The target is 7,8-dihydroneopterin aldolase from a Chlamydiota bacterium.

Target sequence: MRGIIKIADLKVRCTIGVSSEEREKEQELSIDLDLESNFSKCVTTDAIEDAINYDEVIQLVRQTALSKPFRLLETFASELLHALFESFPVSWAKITVKKPALCAAIELERRR

Starting minibinder sequence: SEEEREEEERKIKRAILRELYPTVIYIRKEGLRKGINISPFSAVAGIIWNPDVSFEEFLEAVEELLRLMKEYKKKLQ

A model of the two together, with the target as the first chain:
């Protein structure tokens, strides 16, 4: 049984951008995540250790966002995708990173 | 001033977070690969990367995370 975990409107404050002003002040990003995984075991056992823990996913998003002062949303999204596939048993993922102040967003997806 | 102290604390916090990040990712990756439960480690990491904790709580949690890092590196050997 395949399923999708959806995290919507996750707010993260981080330093991101190209201009010196953008790089000196934190900005708020809004992040949507879709993560595909196999739900067969967790729906049988009802045990958190058999599921992708979305609290840990949210931690990883914050950890990646604060790991360095990214210039591009594309680079941040790409590194987050890589970290997600390394940290969780995900078969497909889609990330949308929104910069609300600019009404701009990027979307990346990857299949294992 | 209060503003200068808070700015200095934010700079210190960012530096610590960047230093810890590679080890946190290593423990997550190896824990998944080896089937080792990292929930106790992740719980403390959650405090450290929570933007709402005080600087004092942050520093206390960093001490605990460092202790856990030593423990989990041994488990993953």
């Amino acid at each position: 049984m395949r399923g999708i975990i959806k995290i919507a409107d996750l707010k993260v404050r981080c330093t991101i951008g190209v201009s010196s002003e953008e790089r000196e002040k934190e900005q708020e990003l809004s992040i949507d995540l879709d993560l595909e995984s196999n739900f067969s075991k967790c729906v049988t056992t009802d045990a958190i250790e058999d599921a992708i823990n979305y609290d840990e996913v949210i931690q990883l998003v914050r950890q990646t966002a604060l790991s360095k002062p990214f210039r591009l949303l594309e680079t941040f999204a790409s590194e987050l995708l890589h970290a997600l596939f390394e940290s969780f048993p995900v078969s497909w993922a889609k990330i949308t990173v929104k910069k609300p102040a600019l009404c701009a967003a990027i979307e990346l997806e990857r299949r294992r | 001033s209060e503003e200068e102290r808070e700015e200095e604390e934010r700079k210190i916090k960012r530096a610590i977070l960047r230093e810890l990040y590679p080890t946190v990712i290593y423990i997550r990756k190896e824990g998944l690969r080896k089937g080792i439960n990292i929930s106790p480690f992740s719980a403390v990491a959650g405090i450290i990367w929570n933007p709402d904790v005080s600087f004092e709580e942050f520093l206390e949690a960093v001490e605990e995370l460092l202790r856990l890092m030593k423990e989990y590196k041994k488990k993953l050997q």

All structures and binding outcomes described here are computed predictions, not measurements.

## Mutant 1: I25V + A45R

I25V + A45R is predicted to bind far more weakly than the starting design, which remains the running best. The binder's I25, in helix 1, lies at the edge of contact with target L60 and E86, while A45, in helix 2, grazes target Q59 and Q63. The mutant cannot be placed reliably on the target. A long, charged arginine may not fit where alanine sits, though the smaller valine could also contribute.

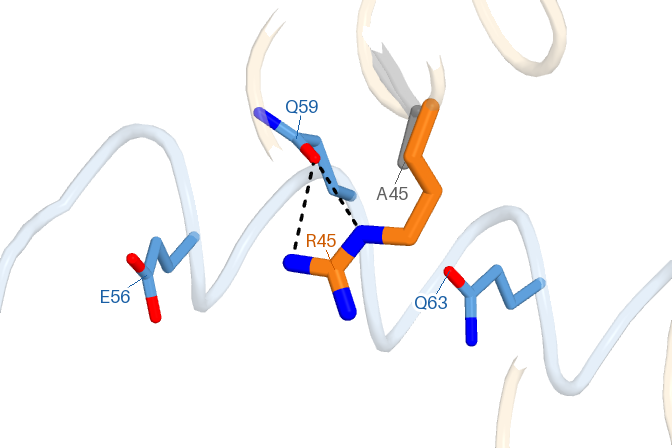
A45R beside target E56, Q59 and Q63, with the old side chain in gray, the new one in orange and target residues in blue. Each close-up shows one of several predicted models, with close polar atoms joined by dashes; the discussion ignores those that don't recur across predictions.

## Mutant 2: R18M + Y21E + S39K

With R18M + Y21E + S39K, the modelled interaction gets much weaker. In the running best, R18 rests against target S67, K68 and P69, Y21 covers target Q63, T64 and S67, and S39 just reaches target E56. No dependable complex emerges for the mutant. Exchanging a broad aromatic ring for a small acidic group plausibly costs packing, but that effect cannot be separated from the others.

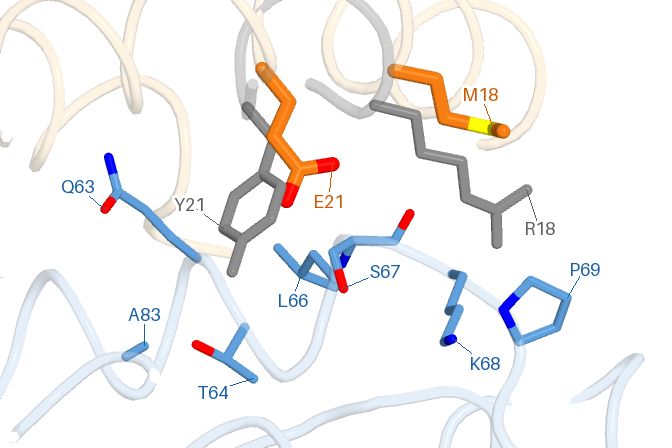
Y21E and R18M with target Q63, T64, S67, K68 and P69.

## Mutant 3: R28M + A45K + P51S

R28M + A45K + P51S is predicted to be severely damaging. Binder R28 normally hydrogen-bonds to target Q59 and Q63 and lies against S87, and binder P51, in a loop, meets target R62. Methionine lacks arginine's hydrogen-bond donors, and lysine at 45 adds bulk near the same glutamines. Either might explain why the mutant has no well-defined binding position.

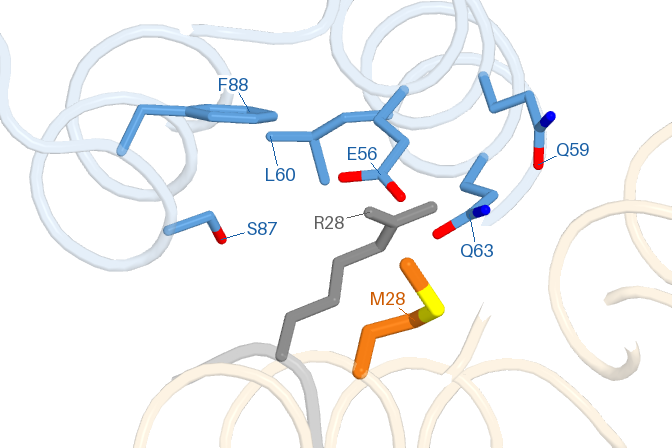
R28M among target Q59, L60, Q63 and S87.

## Mutant 4: R18Y + S42H

The R18Y + S42H mutant is expected to be a much weaker binder. It alters both the residue lying along target S67 to P69 and the small helix 2 serine that hydrogen-bonds to target E56 and makes a backbone hydrogen bond with Q59. Rigid rings may fit these sites poorly, although the modelled complex is too uncertain to show how.

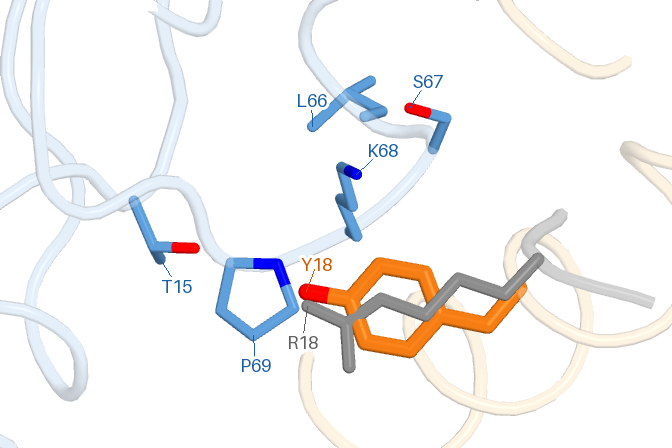
R18Y next to target L66, S67, K68 and P69.

## Mutant 5: W49K + P51N

W49K + P51N makes the modelled interaction far weaker. Binder W49 spreads over R62, Q63 and L66 of a target helix, with binder P51 also leaning on R62. The new contacts cannot be read with confidence. A reasonable inference is that lysine gives up a wide packing surface while bringing positive charge toward the target's arginine, and losing proline may loosen the loop.

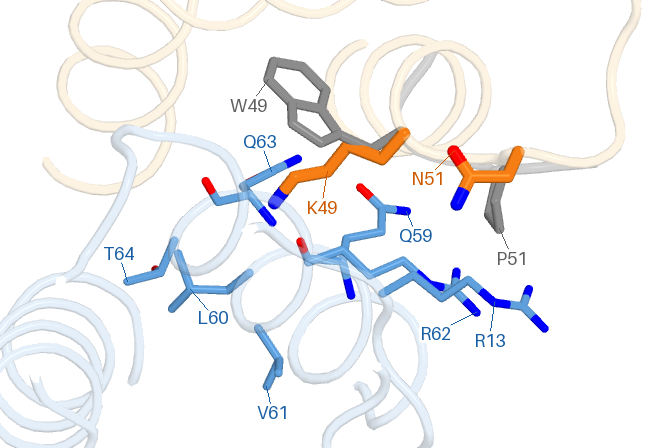
W49K and P51N, overlaid on the earlier design's pose, near target Q59, R62 and Q63.

## Mutant 6: R18Y + R28Y + K29L

R18Y + R28Y + K29L is predicted to bind much more weakly, so the starting design is still the running best. Each substitution removes a positive charge from helix 1. Leucine cannot reproduce K29's salt bridge with target E86, and tyrosines may be poor stand-ins for flexible arginines at target S67 to P69 and at Q59 and Q63. Where the mutant would sit is unresolved.

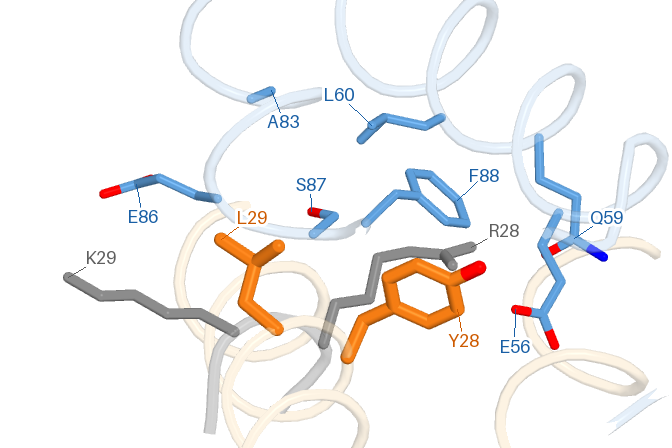
R28Y and K29L, placed on the earlier design's pose, with target Q59, E86 and S87.

## Mutant 7: G31A + L32F

G31A + L32F is predicted to bind far more tightly and becomes the running best. Binder L32 contacts target S87 and F88, whereas the larger F32 also reaches E86 and P89, where a target helix ends in a loop. Binder Y21 loses its contact with target T64. The phenyl ring probably covers this partly nonpolar patch more fully. A31 makes no persistent target contact but may steady helix 1, so neither substitution can take sole credit.

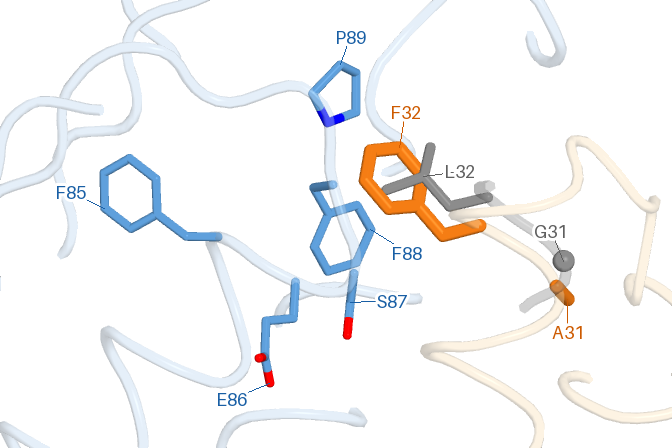
L32F and G31A with target E86, S87, F88 and P89.

## Mutant 8: F32L + I48A

With F32L + I48A, the modelled interaction gets weaker, and the running best keeps F32 and I48. Leucine still meets target S87, F88 and P89 but no longer E86. Binder R28 loses its hydrogen bond to target Q59, although binder Y21 and S42 gain packing with target T64 and E56, respectively. The result fits a preference for phenylalanine at 32, but shrinking residue 48, which has no lasting target contact, could matter indirectly.

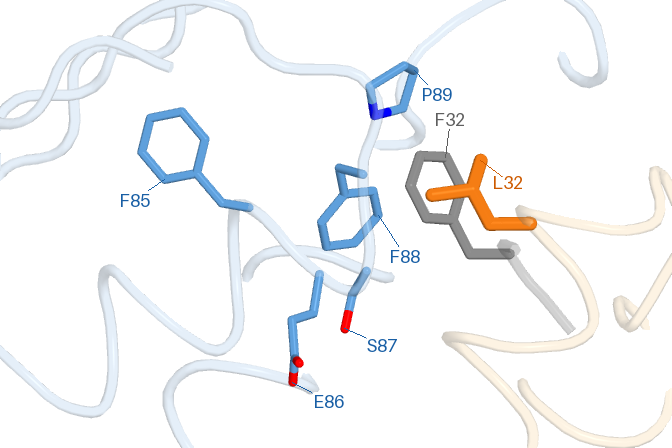
F32L beside target E86, S87, F88 and P89.

## Mutant 9: R10E + K29W + W49F

R10E + K29W + W49F is predicted to be highly damaging. With no trustworthy placement for the mutant, the old contacts are the only guide. Tryptophan at 29 cannot form the salt bridge to target E86, phenylalanine at 49 offers target R62 and Q63 a smaller ring, and glutamate at 10 may repel target E26, which the original arginine brushes.

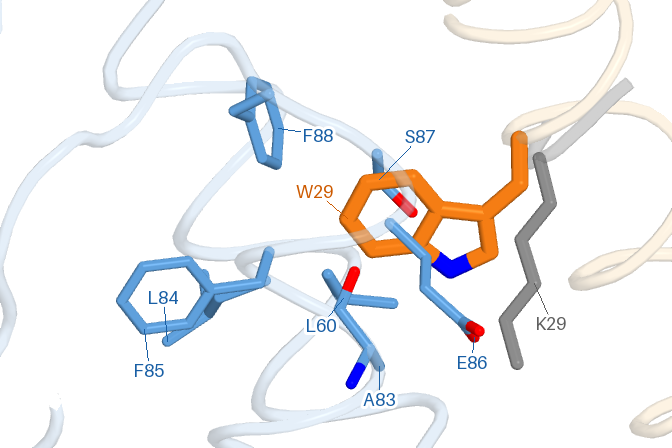
K29W, superimposed on the earlier design's pose, near target A83, E86 and S87.

## Mutant 10: Y21I + G46E

Y21I + G46E is expected to give a far weaker binder. The binder's Y21 lies across target Q63 and S67, a surface that branched isoleucine may cover less well. Binder G46 only skims target Q59, but there may be little room there for a charged side chain. Both ideas are tentative because the mutant finds no convincing position on the target.

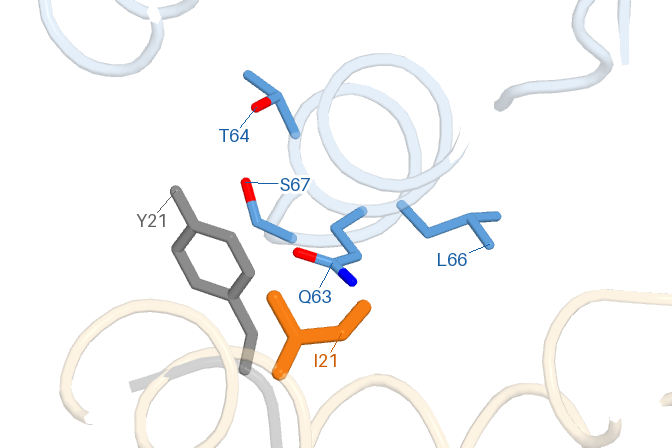
Y21I with target Q63, T64, L66 and S67.

## Mutant 11: V24P + K29L + F32L

The modelled interaction becomes much weaker with V24P + K29L + F32L. Binder V24 has only marginal contact with target Q63, but a proline here could distort helix 1. The other substitutions remove the charge that pairs with target E86 and the ring that spans E86 to P89. Any of these could account for the lack of a reliable complex.

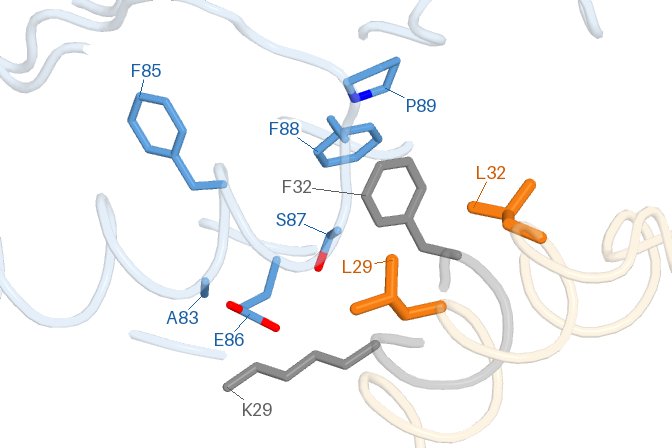
F32L and K29L near target E86, S87, F88 and P89.

## Mutant 12: P40A + I48V + M69F

P40A + I48V + M69F is predicted to be advantageous, and all three substitutions pass into the running best. Positions 40 and 48 in helix 2 and position 69 in helix 3 have no sustained contact with the target before or after. Binder S42 gains packing against target E56, but the contacts otherwise leave the improvement unexplained. An adjustment within the binder's own fold is one possibility.

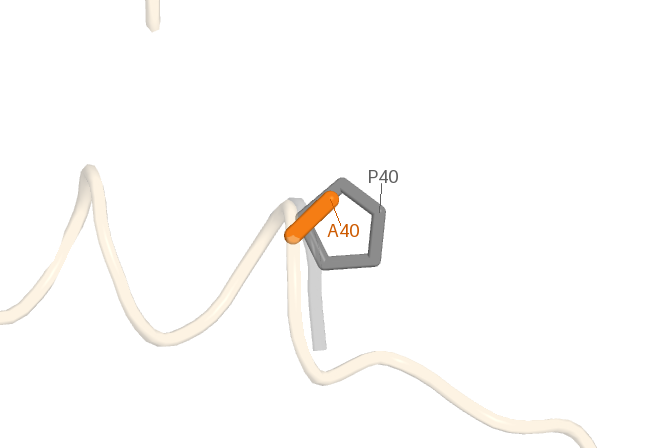
P40A, with no target residue near enough to be drawn.

## Mutant 13: S42K + N50E + S54P

S42K + N50E + S54P is predicted to be tolerated, with binding about unchanged, and is not carried forward. K42 forms a salt bridge with target E56 and retains the backbone hydrogen bond with Q59. In the binder's loop, E50 pairs with target R62, while P54 makes no regular contact. Binder R28 also picks up target L60 and the backbone of E56. The added charge pairs may yield little overall because they must compete with water.

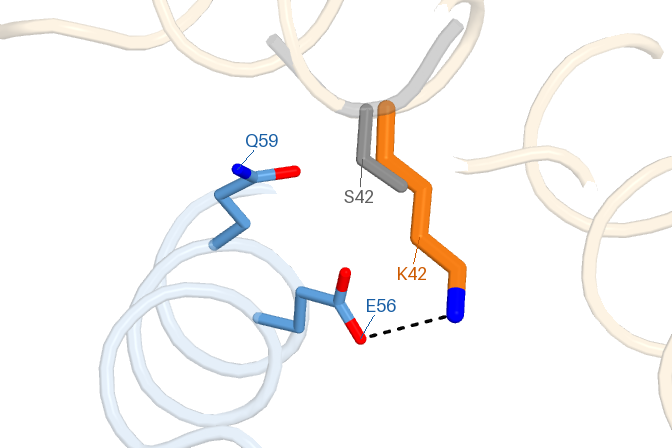
S42K with target E56 and Q59.

## Mutant 14: R14Q + L17F + R28N

R14Q + L17F + R28N is predicted to bind far more weakly. Asparagine at 28 appears too short to replace arginine: the hydrogen bonds to target Q59 and Q63 vanish, and contact with S87 becomes faint. Q14 gives up a salt bridge to target E26 and most contact with T15, and binder R18 loses a hydrogen bond to that threonine. New packing of binder F17 on target L66, and of binder Y21 on target T64, evidently does not compensate.

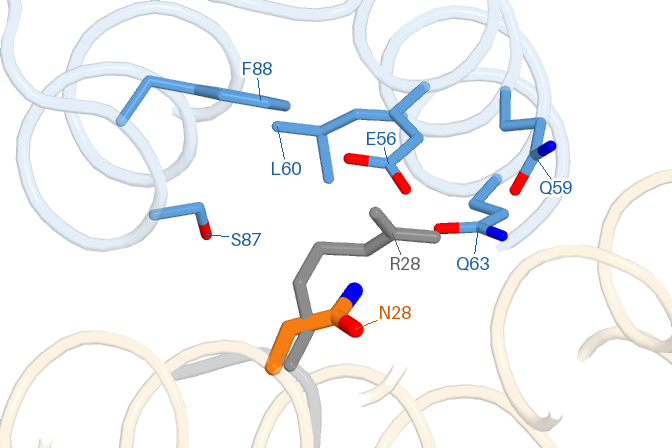
R28N amid target Q59, L60, Q63 and S87.

## Mutant 15: S42K + N50E

S42K + N50E leaves the modelled interaction about as strong as before, and the running best stands. Salt bridges again join K42 to target E56 and E50 to target R62, but residue 42 loses its backbone hydrogen bond with target Q59. Binder L17 gains contact with target L66, and binder R28 with target E56 and L60. The similarity to mutant 13 suggests that S54P is not masking a benefit there.

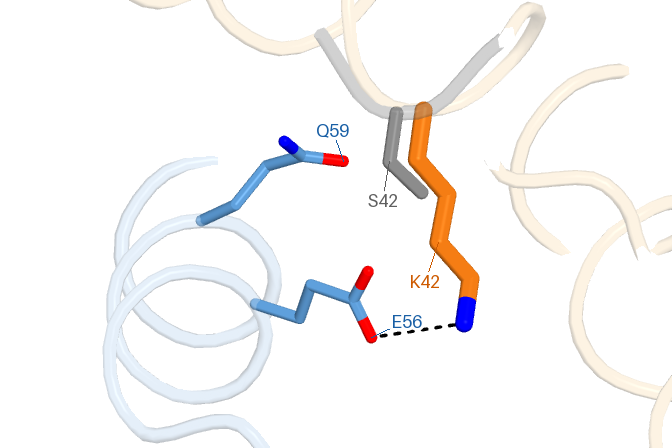
S42K alongside target E56 and Q59.

## Mutant 16: R14I + A15P + S42K

R14I + A15P + S42K is expected to be a stronger binder and takes over as the running best. K42 pairs with target E56 and keeps the backbone hydrogen bond with Q59. I14 surrenders arginine's salt bridge to target E26 and packing on T15, merely grazing E26 and L66, while P15 has no consistent contact. Binder R18 loses its hydrogen bond to target T15.

Meanwhile, the early part of helix 1 engages R13 in a target strand. Binder E7 forms a salt bridge with it, and binder R10 hydrogen-bonds to its backbone despite the closeness of like charges. This attachment may underlie the gain, since S42K brings none in its earlier combinations, but no substitution is tested alone.

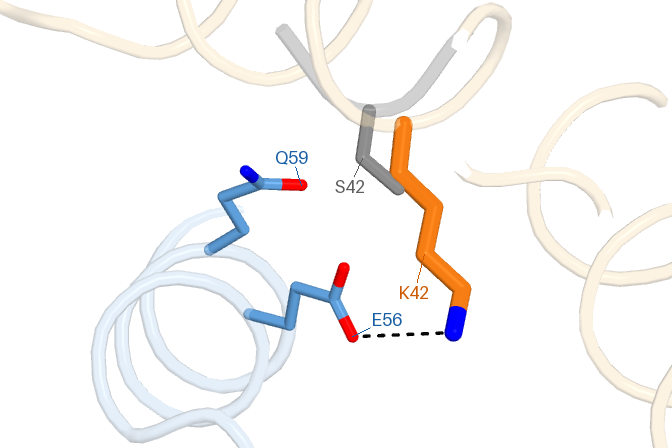
S42K near target E56 and Q59.

## Mutant 17: R18S + Y21Q + F32V

R18S + Y21Q + F32V is predicted to be very damaging. Three large helix 1 side chains shrink together: R18 at target S67 to P69, Y21 at target Q63 and S67, and F32 at target E86 to P89. The mutant has no clear bound arrangement, plausibly because too much packing surface is gone.

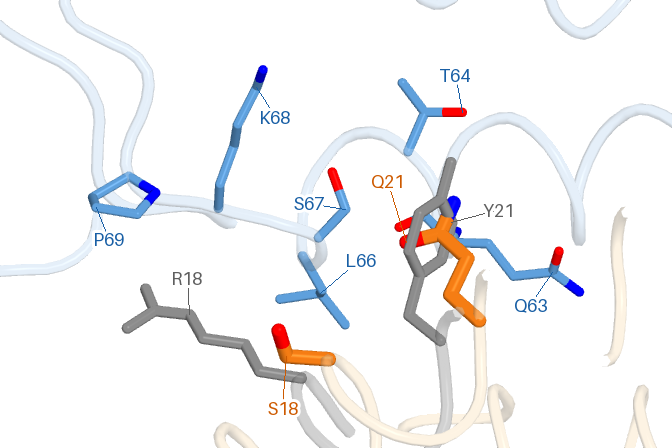
R18S and Y21Q with target Q63, S67, K68 and P69.

## Mutant 18: L17E + Y21M + R28Y

With L17E + Y21M + R28Y, the design is predicted to bind much more weakly. In the running best, R28 hydrogen-bonds to target Q63 and the backbone of E56 while lying against L60, a combination tyrosine is unlikely to match. The mutant also loses the ring at 21 and puts a charge near nonpolar target L66. Its placement is too doubtful to distinguish these explanations.

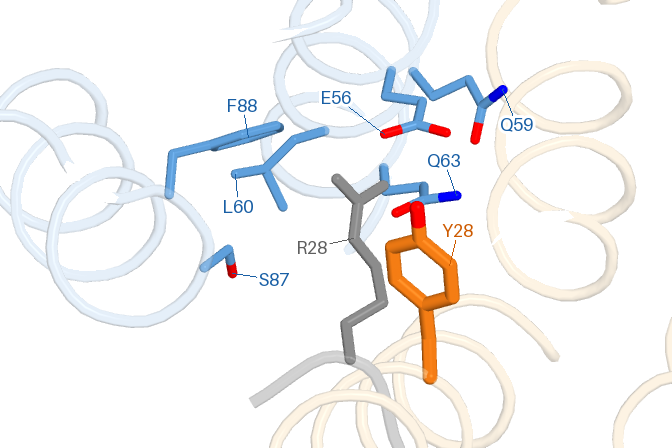
R28Y, laid over the earlier design's pose, with target E56, L60 and Q63.

## Mutant 19: E7L + I14E

E7L + I14E makes the modelled interaction far weaker and is not kept. L7 cannot form the salt bridge to target R13, and binder R10 loses its hydrogen bond and packing there too. E14 sits close to target E26, where the negative charges probably repel. Binder W49 gains contact with target L66, apparently too little to offset these changes.

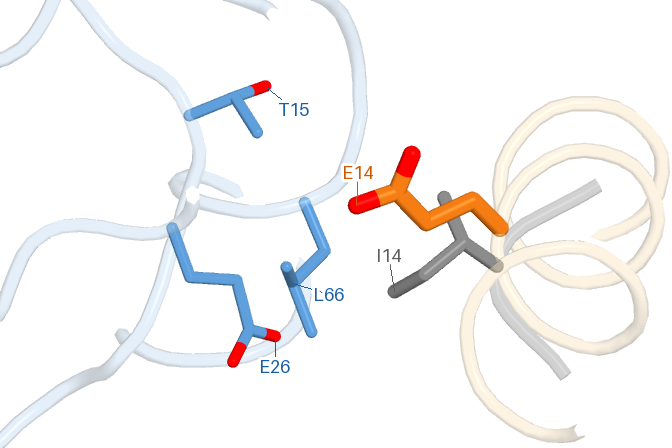
I14E beside target T15, E26 and L66.

## The final design

The best design overall is mutant 16, which carries R14I + A15P + G31A + L32F + P40A + S42K + I48V + M69F. It is predicted to bind far more tightly than the starting design, with a confidently modelled interface.

Final sequence: SEEEREEEERKIKIPILRELYPTVIYIRKEAFRKGINISAFKAVAGIVWNPDVSFEEFLEAVEELLRLFKEYKKKLQ

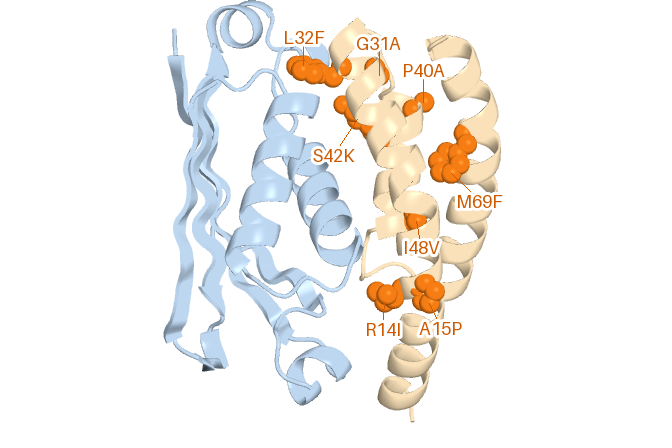
The whole final complex, with the target in pale blue, the binder in pale orange and side chains that differ from the start as orange spheres.

## What this target wants from a binder

The predictions favor large packing side chains along binder helix 1: arginine at 18 against target S67 to P69, tyrosine at 21 across target Q63 and S67, and phenylalanine at 32 over target E86 to P89. Position 28 suits a long hydrogen-bond donor, with arginine reaching target E56, L60 and Q63. Binder W49 and P51 add ring surfaces around target R62.

They also favor complementary charges, with binder E7 facing target R13 and binder R10, K29 and K42 facing target E26, E86 and E56, respectively. Extra salt bridges do not guarantee tighter predicted binding, as S42K + N50E shows, while substitutions without direct target contact can help, as P40A + I48V + M69F shows.

The predictions disfavor combinations that shrink the aromatic residues, replace binder R18, R28 or K29, put long charged side chains at 45 or 46, or remove E7 while setting an acid beside target E26. Proline appears to depend on context, occurring in an improved mutant at 15 and a much poorer one at 24. Because every mutant combines substitutions, these preferences for individual positions remain inferences.